# Designing a minibinder against a PTS EIIB domain

The target is a PTS EIIB type-4 domain-containing protein from Bacillota, and the sequence used here may be one domain of it. Phosphotransferase systems bring sugars into bacteria and phosphorylate them on the way, and EIIB domains help relay the phosphate.

Target sequence: MAKISLVRVDFRLIHGQVVAKWLKQTQATKIIIVNSTLAKDPTMSNIYKMATPANVKCSIVDIDTFVAAWEKNQLGEGIALILFKDVGTTVQAWKKGFPLEQLQIGGLGAGPGRKAVYQNMTLNKEDAAMLKELSGGGVKVFFQATPEDKQMEFEKVDLNF

The site has two neighboring parts. One is a loop holding R12, I14, H15 and G16, with Q17 starting the helix after it. The other is a helix running from P42 to A51, followed by a short loop through A54. The helix offers a largely nonpolar face, with M44, I47, Y48, M50 and A51, plus polar T43 and N46. The loop adds a positive charge at R12.

The binder is a minibinder of 63 residues.

Starting design: GKELERFIRIAAKVLKKEFELFKDMTIEEIYELVKQNLEKMIKLVKTNKKFRKLFEKEKKENQ

Predicted complex (target, then binder):
């Protein structure tokens, strides 16, 4: 059974030094990116794998493959950092049986219908409803971009939509 | 050698120029990333048509 050290939503997935800091902080031996579009794009998949530190294994899978790997052998061995690009994909995996105790919102960018709710991190109404569903289901949802930042609990954030 | 170092430098420039994932990394950081992942980078250039086209374009610009 892999130790799940962090489950993070970051709309840029692996970017700059932020993900490298989280890999170091968590002592992750592997990163699993759950994104169906990226899993079908060999060019971008190979680049994300190359951008991962050499001592960390990077897997890029769609939702169904991810849930099946959890069901089969709990993601194998080692220390896993699980990375989603958006809240919707995270909730789909959770509803399909992936156990989720905590969810870090590390980055969600600006866009139509999106409102900054903590620092530069944005939500739209759909994201907010999904995070409320996770929180109501017992998942600790919090905002944190870097290891140096303090965590901000989702339940304490003013969702004025 | 010299050919390998040139390969690494060209690959690093392609990553820096063409992929937003690398825009906040220095060319030196990307050079070390490519060096540490040399087999993966060589395979990418050999097997990925889009990346190979960008690599060959950058190679010609550095002649």
């Amino acid at each position: 059974m892999a130790k799940i050290s962090l489950v993070r939503v970051d709309f840029r997935l692996i970017h700059g030094q932020v993900v490298a800091k989280w890999l170091k902080q968590t002592q992750a031996t592997k990163i699993i990116i759950v994104n169906s579009t990226l899993a079908k794009d060999p060019t971008m998949s190979n680049i994300y794998k190359m951008a991962t530190p050499a001592n960390v294994k990077c897997s890029i899978v769609d939702i169904d493959t991810f849930v099946a790997a959890w069901e089969k052998n709990q993601l194998g061995e080692g220390i896993a950092l699980i990375l989603f690009k958006d809240v919707g994909t995270t909730v789909q995996a959770w509803k399909k049986g992936f156990p989720l105790e905590q969810l870090q919102i590390g980055g969600l960018g600006a866009g139509p219908g999106r409102k900054a709710v903590y620092q530069n991190m944005t939500l739209n109404k759909e994201d907010a409803a999904m995070l409320k569903e996770l929180s109501g289901g017992g998942v600790k949802v919090f905002f944190q971009a870097t290891p140096e930042d303090k965590q901000m609990e989702f339940e304490k954030v003013d969702l004025n939509f | 050698g010299k050919e390998l170092e040139r390969f690494i430098r060209i690959a690093a420039k392609v990553l820096k120029k063409e992929f937003e994932l690398f825009k906040d990394m220095t060319i030196e950081e990307i050079y070390e990333l490519v060096k540490q992942n040399l087999e993966k980078m060589i395979k990418l250039v050999k097997t990925n048509k889009k990346f190979r086209k960008l690599f060959e374009k950058e190679k010609k610009e550095n002649q």

In its modelled pose, a binder loop supplies F19, L21 and F22. F19 packs against the target's M44 and I47, L21 against I14 and Y48, and F22 against I47 and A51. In the same loop, K23 sits near R12, a pairing of like charges. The binder's second helix adds L33, N37 and M41 around M50, and L44 against I47. Just beyond it, N48 hydrogen-bonds to T43.

Every structure and every outcome below is a prediction model's opinion of the interface; nothing here has been measured at the bench. Each trial alters the best design so far. A swap is carried forward only if the new design scores above it.

## Trial 1: L to F at position 21

L21 sits in the binder's loop, where it packs against the target's I14 and Y48. The swap trades a branched aliphatic side chain for a larger, flat aromatic one.

The result is a predicted loss, and L21 stays. The model finds no placement it trusts for the variant, so there are no new contacts to read. A likely reason is size: phenylalanine may be too bulky for the space leucine fills.

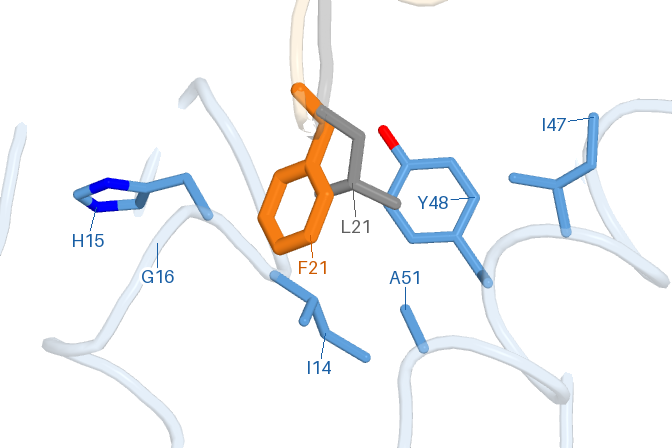
Close-up of L to F at position 21, laid onto the earlier design's pose near the target's I14, I47 and Y48, with the old side chain gray, the new one orange and target residues blue. Only one of the repeated predictions is pictured each time, with dashes for its possible hydrogen bonds; only those that persist from model to model count as bonds in the text.

## Trial 2: N to H at position 48 and F to N at position 51

N48 hydrogen-bonds to the target's T43 and packs against it. F51, in the binder's third helix, only grazes I47. This trial changes both, putting a ring at 48 and a small polar side chain at 51.

The pair scores below the best design so far and is dropped. The variant's pose is too uncertain to interpret. The swaps may disturb the T43 contact, the I47 contact or both, and this trial can't separate them.

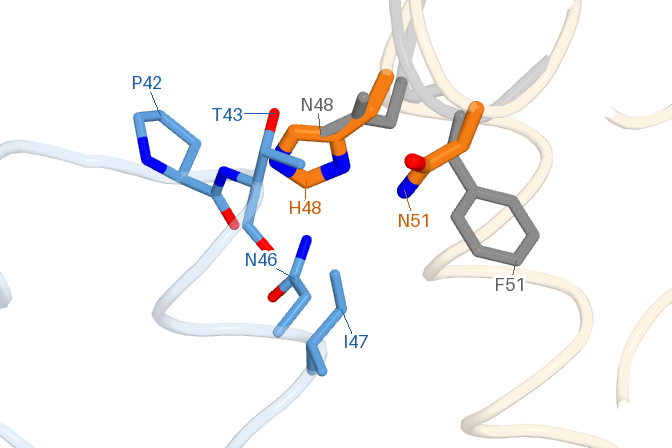
Close-up of N to H at position 48 and F to N at position 51, laid onto the earlier design's pose near the target's P42, T43, N46 and I47.

## Trial 3: L to E at position 21

Position 21 comes up again, with leucine still packed on I14 and Y48. Now the replacement carries a negative charge.

This swap is predicted to be harmful, and leucine remains. No reliable pose emerges. The probable cause is polarity, since a charged group gains little from a nonpolar neighbor such as I14.

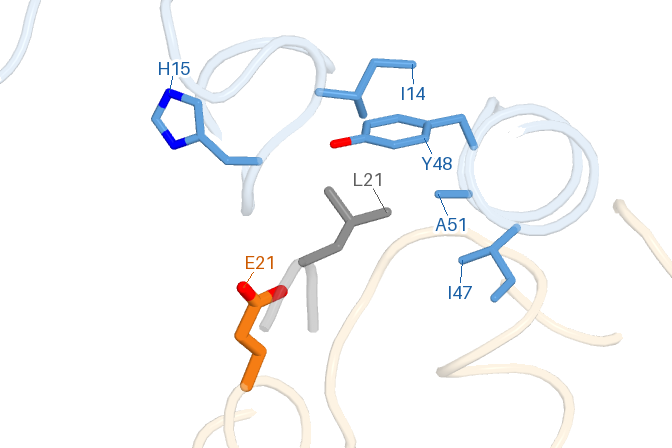
Close-up of L to E at position 21, laid onto the earlier design's pose near the target's I14, H15, I47, Y48 and A51.

## Trial 4: L to F at position 21 and F to G at position 51

The L21 swap from Trial 1 returns, joined by a second one that strips F51 of its side chain. In the best design so far, F51 makes only slight contact with I47.

Together they bring a large predicted loss, and neither is kept. The model again settles on no dependable pose. Phenylalanine at 21 alone costs less than this pair, which suggests that glycine at 51 does further harm, perhaps because it removes a nonpolar side chain and loosens the helix.

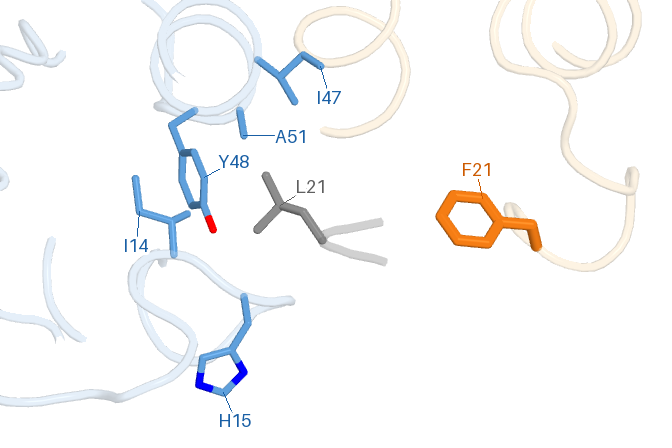
Close-up of L to F at position 21 from this double swap, laid onto the earlier design's pose near the target's I14, I47 and Y48.

## Trial 5: I to L at position 27 and L to M at position 44

I27 lies in the second helix without a steady target contact. L44, farther along that helix, packs against the target's I47. Both swaps exchange one nonpolar side chain for another.

The pair is predicted to be harmless: the score hardly moves, so the best design so far is unchanged. M44 still packs on I47 and now reaches N46 too, while L27 remains without a steady contact. Similar size and polarity probably explain the even result.

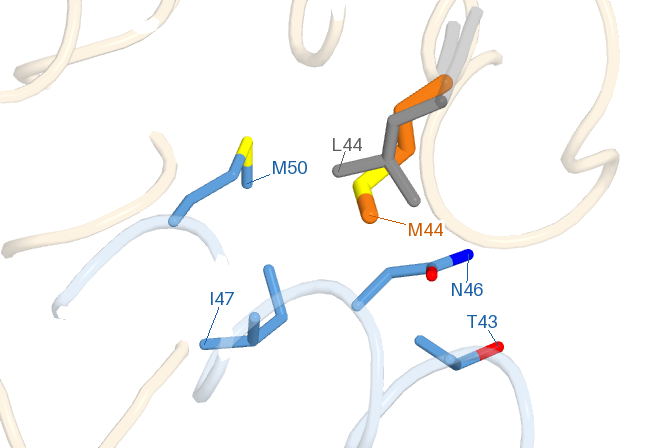
Close-up of L to M at position 44 near the target's T43, N46, I47 and M50.

## Trial 6: D to N at position 24 and M to E at position 41

D24, in the binder's loop, lightly touches the target's H15. M41, in the second helix, packs against M50. The first swap removes a negative charge and the second introduces one.

This double swap scores far below the best design so far and goes no further. Its pose can't be trusted. A charge facing nonpolar M50 is a plausible problem, but the loss of charge at 24 may contribute as well.

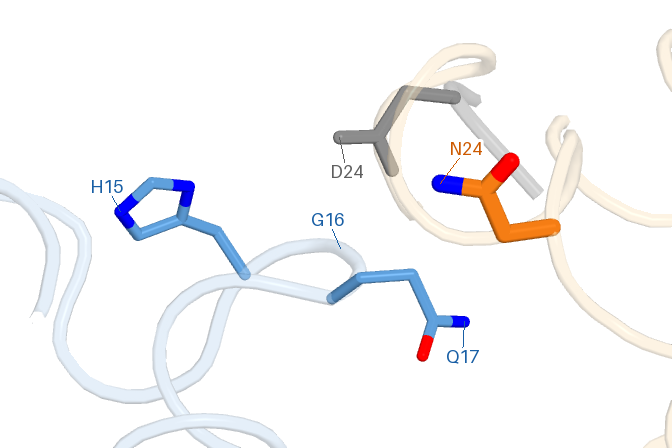
Close-up of D to N at position 24, laid onto the earlier design's pose near the target's H15, G16 and Q17.

## Trial 7: F to D at position 19

F19 packs its ring against the target's M44 and I47. Aspartate is smaller and negatively charged.

A predicted loss follows, and F19 stays. The model offers no firm pose for the variant. Aspartate can't replace the nonpolar surface that phenylalanine gives M44 and I47, which probably accounts for the drop.

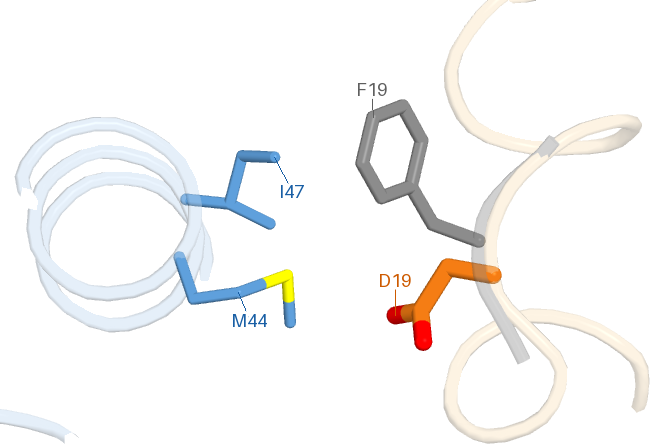
Close-up of F to D at position 19, laid onto the earlier design's pose near the target's M44 and I47.

## Trial 8: F to H at position 19 and D to I at position 24

Here F19, still against M44 and I47, becomes a more polar ring. D24, which brushes H15, becomes a nonpolar isoleucine.

The combination is predicted to be harmful and is set aside. With the pose unsettled, new contacts can't be assigned. Histidine keeps a ring but is more polar than phenylalanine, which may suit M44 and I47 less; the swap at 24 could also share the blame.

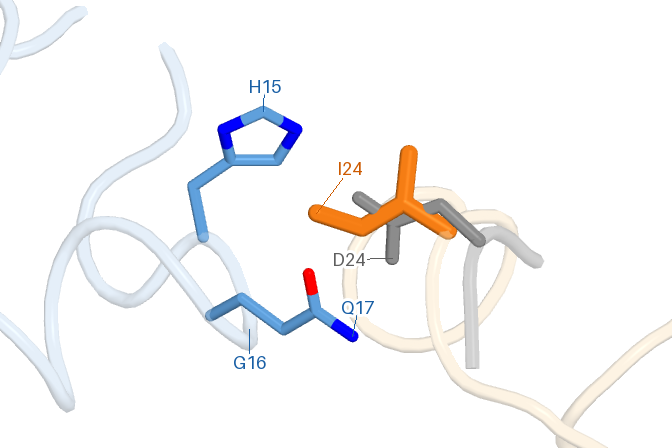
Close-up of D to I at position 24 near the target's H15, G16 and Q17.

## Trial 9: K to Q at position 50

K50, in the third helix, has no steady contact with the target. The swap removes its positive charge but keeps a fairly long polar side chain.

The design scores level with the best so far, so lysine stays. Q50 just touches T43. With so little contact before or after, a neutral outcome is unsurprising.

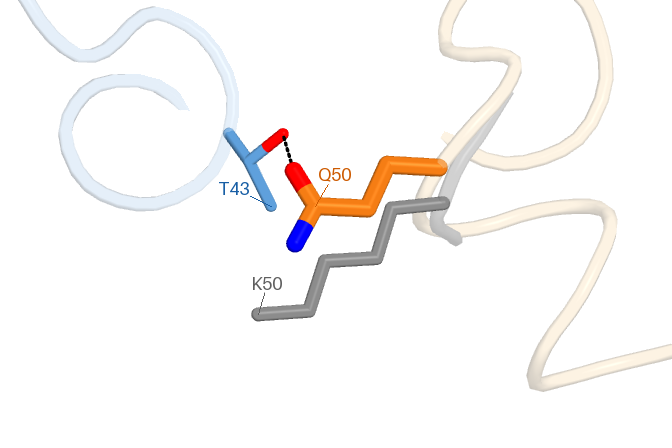
Close-up of K to Q at position 50 near the target's T43.

## Trial 10: F to E at position 19

F19 is tested once more, against the same M44 and I47. Glutamate is longer than aspartate but has the same charge.

It too scores below the best design so far, and phenylalanine is retained. No convincing pose appears. The extra length doesn't rescue the swap, which fits the idea that a charge is poorly suited to this nonpolar patch.

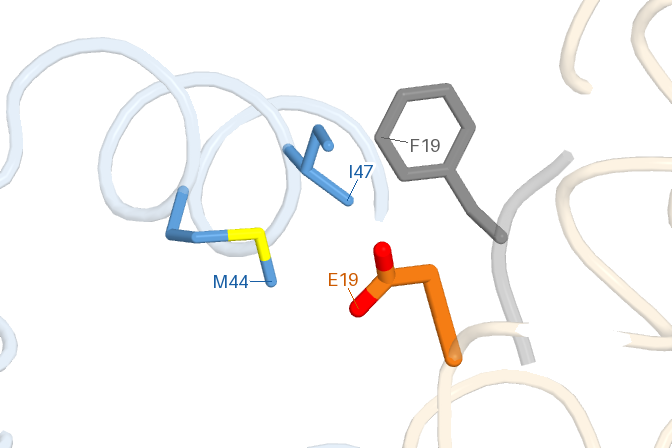
Close-up of F to E at position 19 near the target's M44 and I47.

## Trial 11: F to V at position 22 and E to M at position 29

F22 packs against the target's I47 and A51. E29, near the start of the second helix, has a faint contact with Q17. One swap shrinks a nonpolar side chain, and the other replaces a charged one with a nonpolar one.

The outcome is a predicted loss, and both originals stay. The variant's contacts can't be read with confidence. Valine offers less surface to I47 and A51, a likely factor, though the change at 29 isn't ruled out.

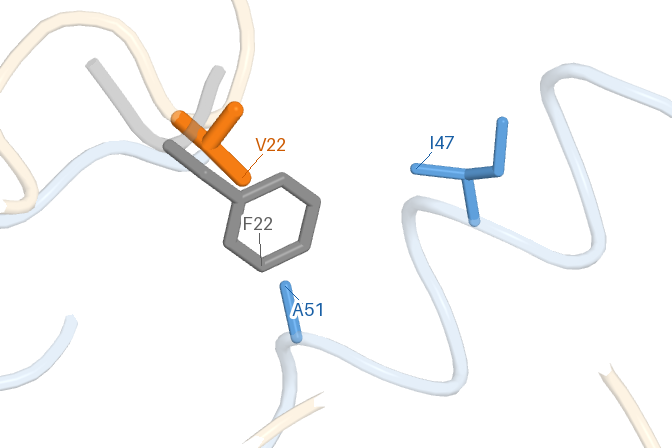
Close-up of F to V at position 22 near the target's I47 and A51.

## Trial 12: Q to E at position 36

Q36 lies in the second helix with no steady target contact. Glutamate is nearly the same size but adds a negative charge.

This is a predicted gain, so E36 is carried into the best design so far. E36 makes only a light contact with A54, while F51 elsewhere now packs on I47. These contacts don't clearly explain why the charge helps.

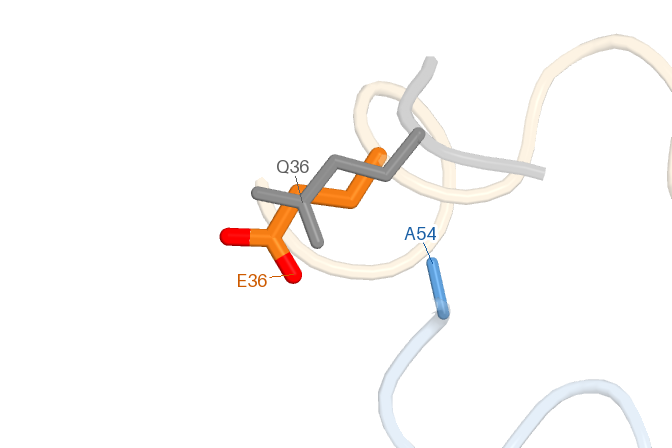
Close-up of Q to E at position 36 near the target's A54.

## Trial 13: N to Y at position 48

N48 holds its hydrogen bond and packing to T43. Tyrosine is much larger, with an aromatic ring that ends in a hydroxyl.

The swap scores below the best design so far, and N48 stays. Y48 packs on P42 and hydrogen-bonds to N46, but the contact with T43 is gone. Elsewhere, L15 gains packing on I47 and M50 while L21 loses I47. Tyrosine's bulk probably pushes the binder away from the T43 contact, and the new contacts don't make up for it.

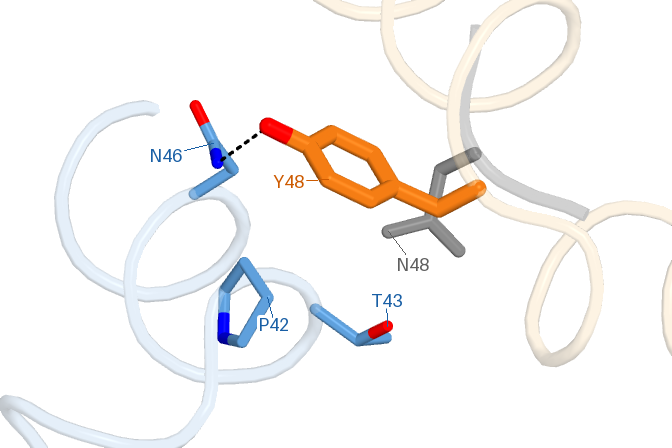
Close-up of N to Y at position 48 near the target's P42, T43 and N46.

## Trial 14: F to W at position 19 and E to V at position 36

F19 packs on M44 and I47, and the newly adopted E36 lightly touches A54. The trial enlarges the aromatic at 19 and replaces the charge at 36 with a nonpolar side chain.

A large predicted loss results, and both residues are kept. The model is unsure of the pose. Tryptophan may be too large for its place, but removing E36 could matter just as much.

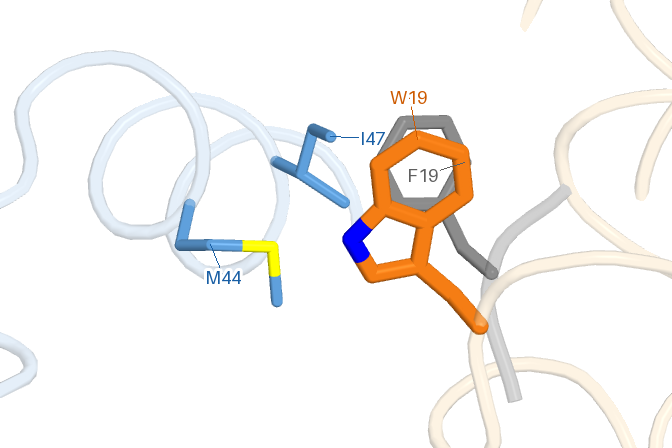
Close-up of F to W at position 19 near the target's M44 and I47.

## Trial 15: F to H at position 22 and D to I at position 24

F22 packs on I47 and A51. In the current best design, D24 forms a salt bridge with the target's R12. The swaps make position 22 more polar and take the charge from 24.

The pair is predicted to be strongly harmful and is rejected. No trustworthy pose is available. Isoleucine can't form a salt bridge with R12, a likely part of the cost, with the change at 22 a possible second part.

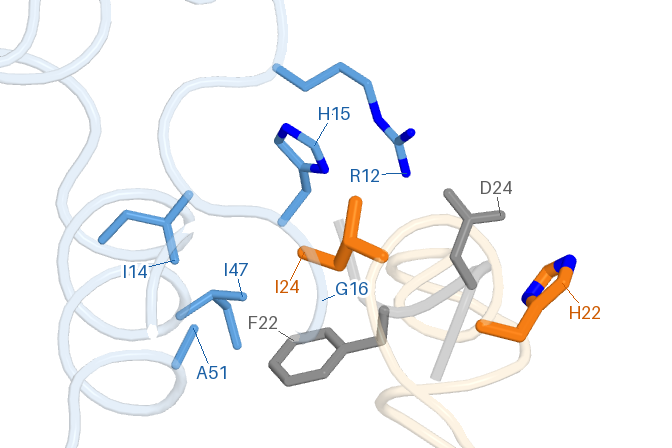
Close-up of F to H at position 22 and D to I at position 24, laid onto the earlier design's pose near the target's R12, H15, I47 and A51.

## Trial 16: L to F at position 44 and N to D at position 48

L44 now packs on N46, and N48 still bonds to T43. One swap adds an aromatic ring. The other keeps the size of asparagine but adds a negative charge.

Together they give a predicted gain, and both are carried forward. F44 packs on T43, N46 and I47, while D48 keeps the hydrogen bond and packing to T43. The wider reach of the larger F44 is a reasonable explanation, but the two swaps aren't tested apart.

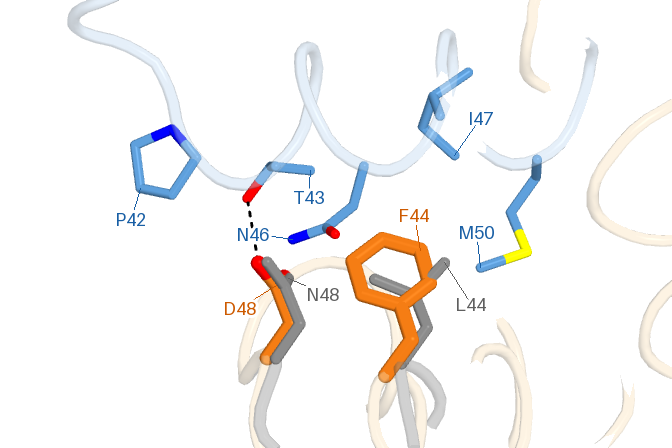
Close-up of L to F at position 44 and N to D at position 48 near the target's T43, N46 and I47.

## Trial 17: E to A at position 20 and L to W at position 21

E20 has no steady target contact, and L21 packs on I47 and Y48. Alanine removes a charge, while tryptophan brings the largest side chain to position 21.

The design scores far below the best so far, so E20 and L21 remain. Its pose is unreliable. Tryptophan's size is a likely difficulty, in keeping with phenylalanine's result there, but alanine's share is unknown.

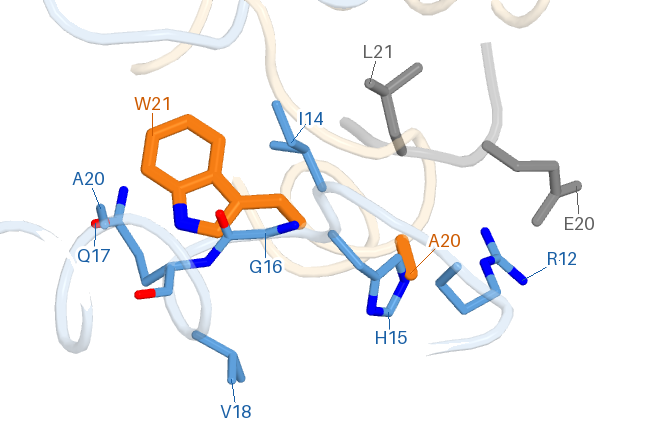
Close-up of E to A at position 20 and L to W at position 21, laid onto the earlier design's pose near the target's R12, I14, H15 and G16.

## Trial 18: F to H at position 22

This trial tests histidine at 22 by itself, with D24 left in place. F22 packs on I47 and A51.

The swap is a predicted loss, and F22 is retained. H22 only skims I47 and A51. F44 gains packing on M50, but N37 loses A54. The more polar ring is probably a weaker partner for this nonpolar pair.

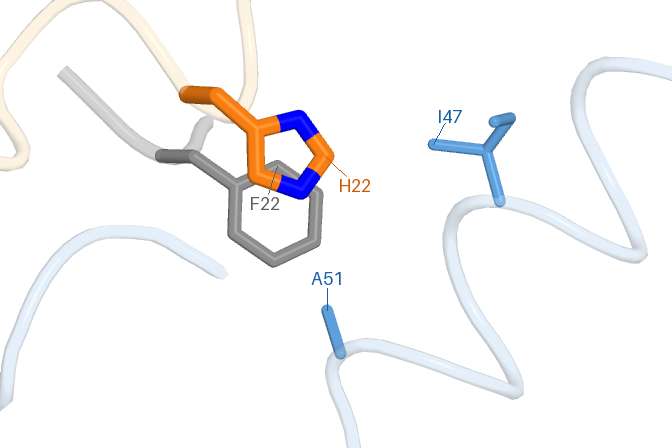
Close-up of F to H at position 22 near the target's I47 and A51.

## Trial 19: L to P at position 21

L21 packs on I47 and Y48. Proline is compact and nonpolar, and its ring restricts the backbone.

The result is a large predicted gain, and P21 joins the best design so far. It keeps the packing on I47 and Y48, and its backbone hydrogen-bonds with the backbone of the target's G16. K40 loses its packing on M50. Proline's stiffness may help hold the loop in a suitable shape, without the bulk or charge of the other replacements tried here.

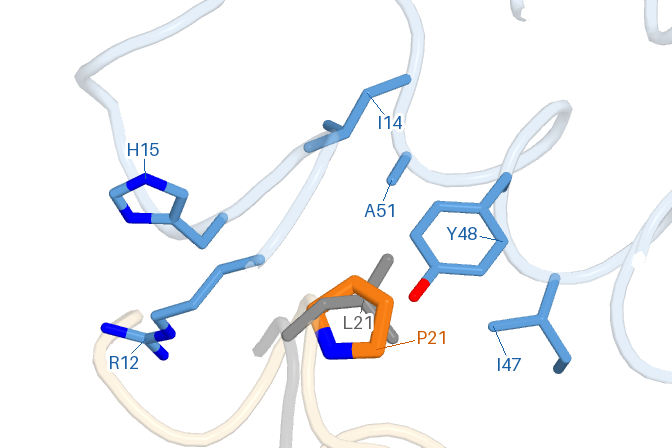
Close-up of L to P at position 21 near the target's I14, H15, I47 and Y48.

## The overall best design

The overall best is the design from Trial 19. It carries E36, F44, D48 and P21, and it scores far above the starting design. Its interface is modelled with confidence.

Final design: GKELERFIRIAAKVLKKEFEPFKDMTIEEIYELVKENLEKMIKFVKTDKKFRKLFEKEKKENQ

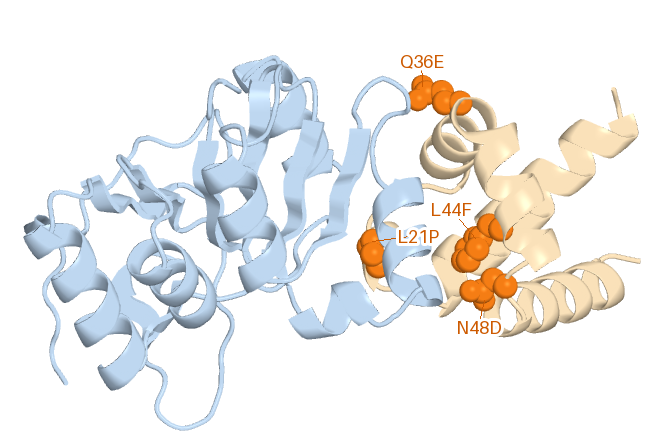
The whole final complex, with the target pale blue, the binder pale orange and the side chains that differ from the start shown as orange spheres.

## What this target wants from a binder

The predictions favor a nonpolar core centered on the target's I47. At position 19, phenylalanine outscores every design with a replacement: aspartate and glutamate lose on their own, and histidine and tryptophan lose in pairs. Position 22 also favors phenylalanine. Histidine loses there alone, and valine loses alongside another swap.

Position 21 calls for a compact nonpolar residue. Proline is the strongest choice tried, leucine is workable, and phenylalanine and glutamate are both predicted to be harmful. Tryptophan also fails, though only with a second swap.

Along the second helix, nonpolar side chains suit positions 33 and 41, which face A51 and M50 in the final model. Glutamate at 41 appears only in a losing pair, so that warning is tentative. Position 44 tolerates methionine and may prefer phenylalanine, which arrived together with D48. Glutamate at 36 is favored by itself, for reasons the contacts leave unclear.

Around the edge, polarity becomes useful. Position 48 needs a small side chain that can hydrogen-bond to T43, as asparagine and aspartate do; tyrosine loses that contact and scores lower. Near R12, negative charge fits: E20 and D24 both form salt bridges with it in the final model. Every swap that removes one of these charges loses, but always in company, so their separate worth is unproven. F51 packs on I47 and is best left alone, with similar caution, while position 50 seems forgiving.

The main things to avoid are charges against M44 and I47, oversized rings at 21, and the loss of the T43 contact.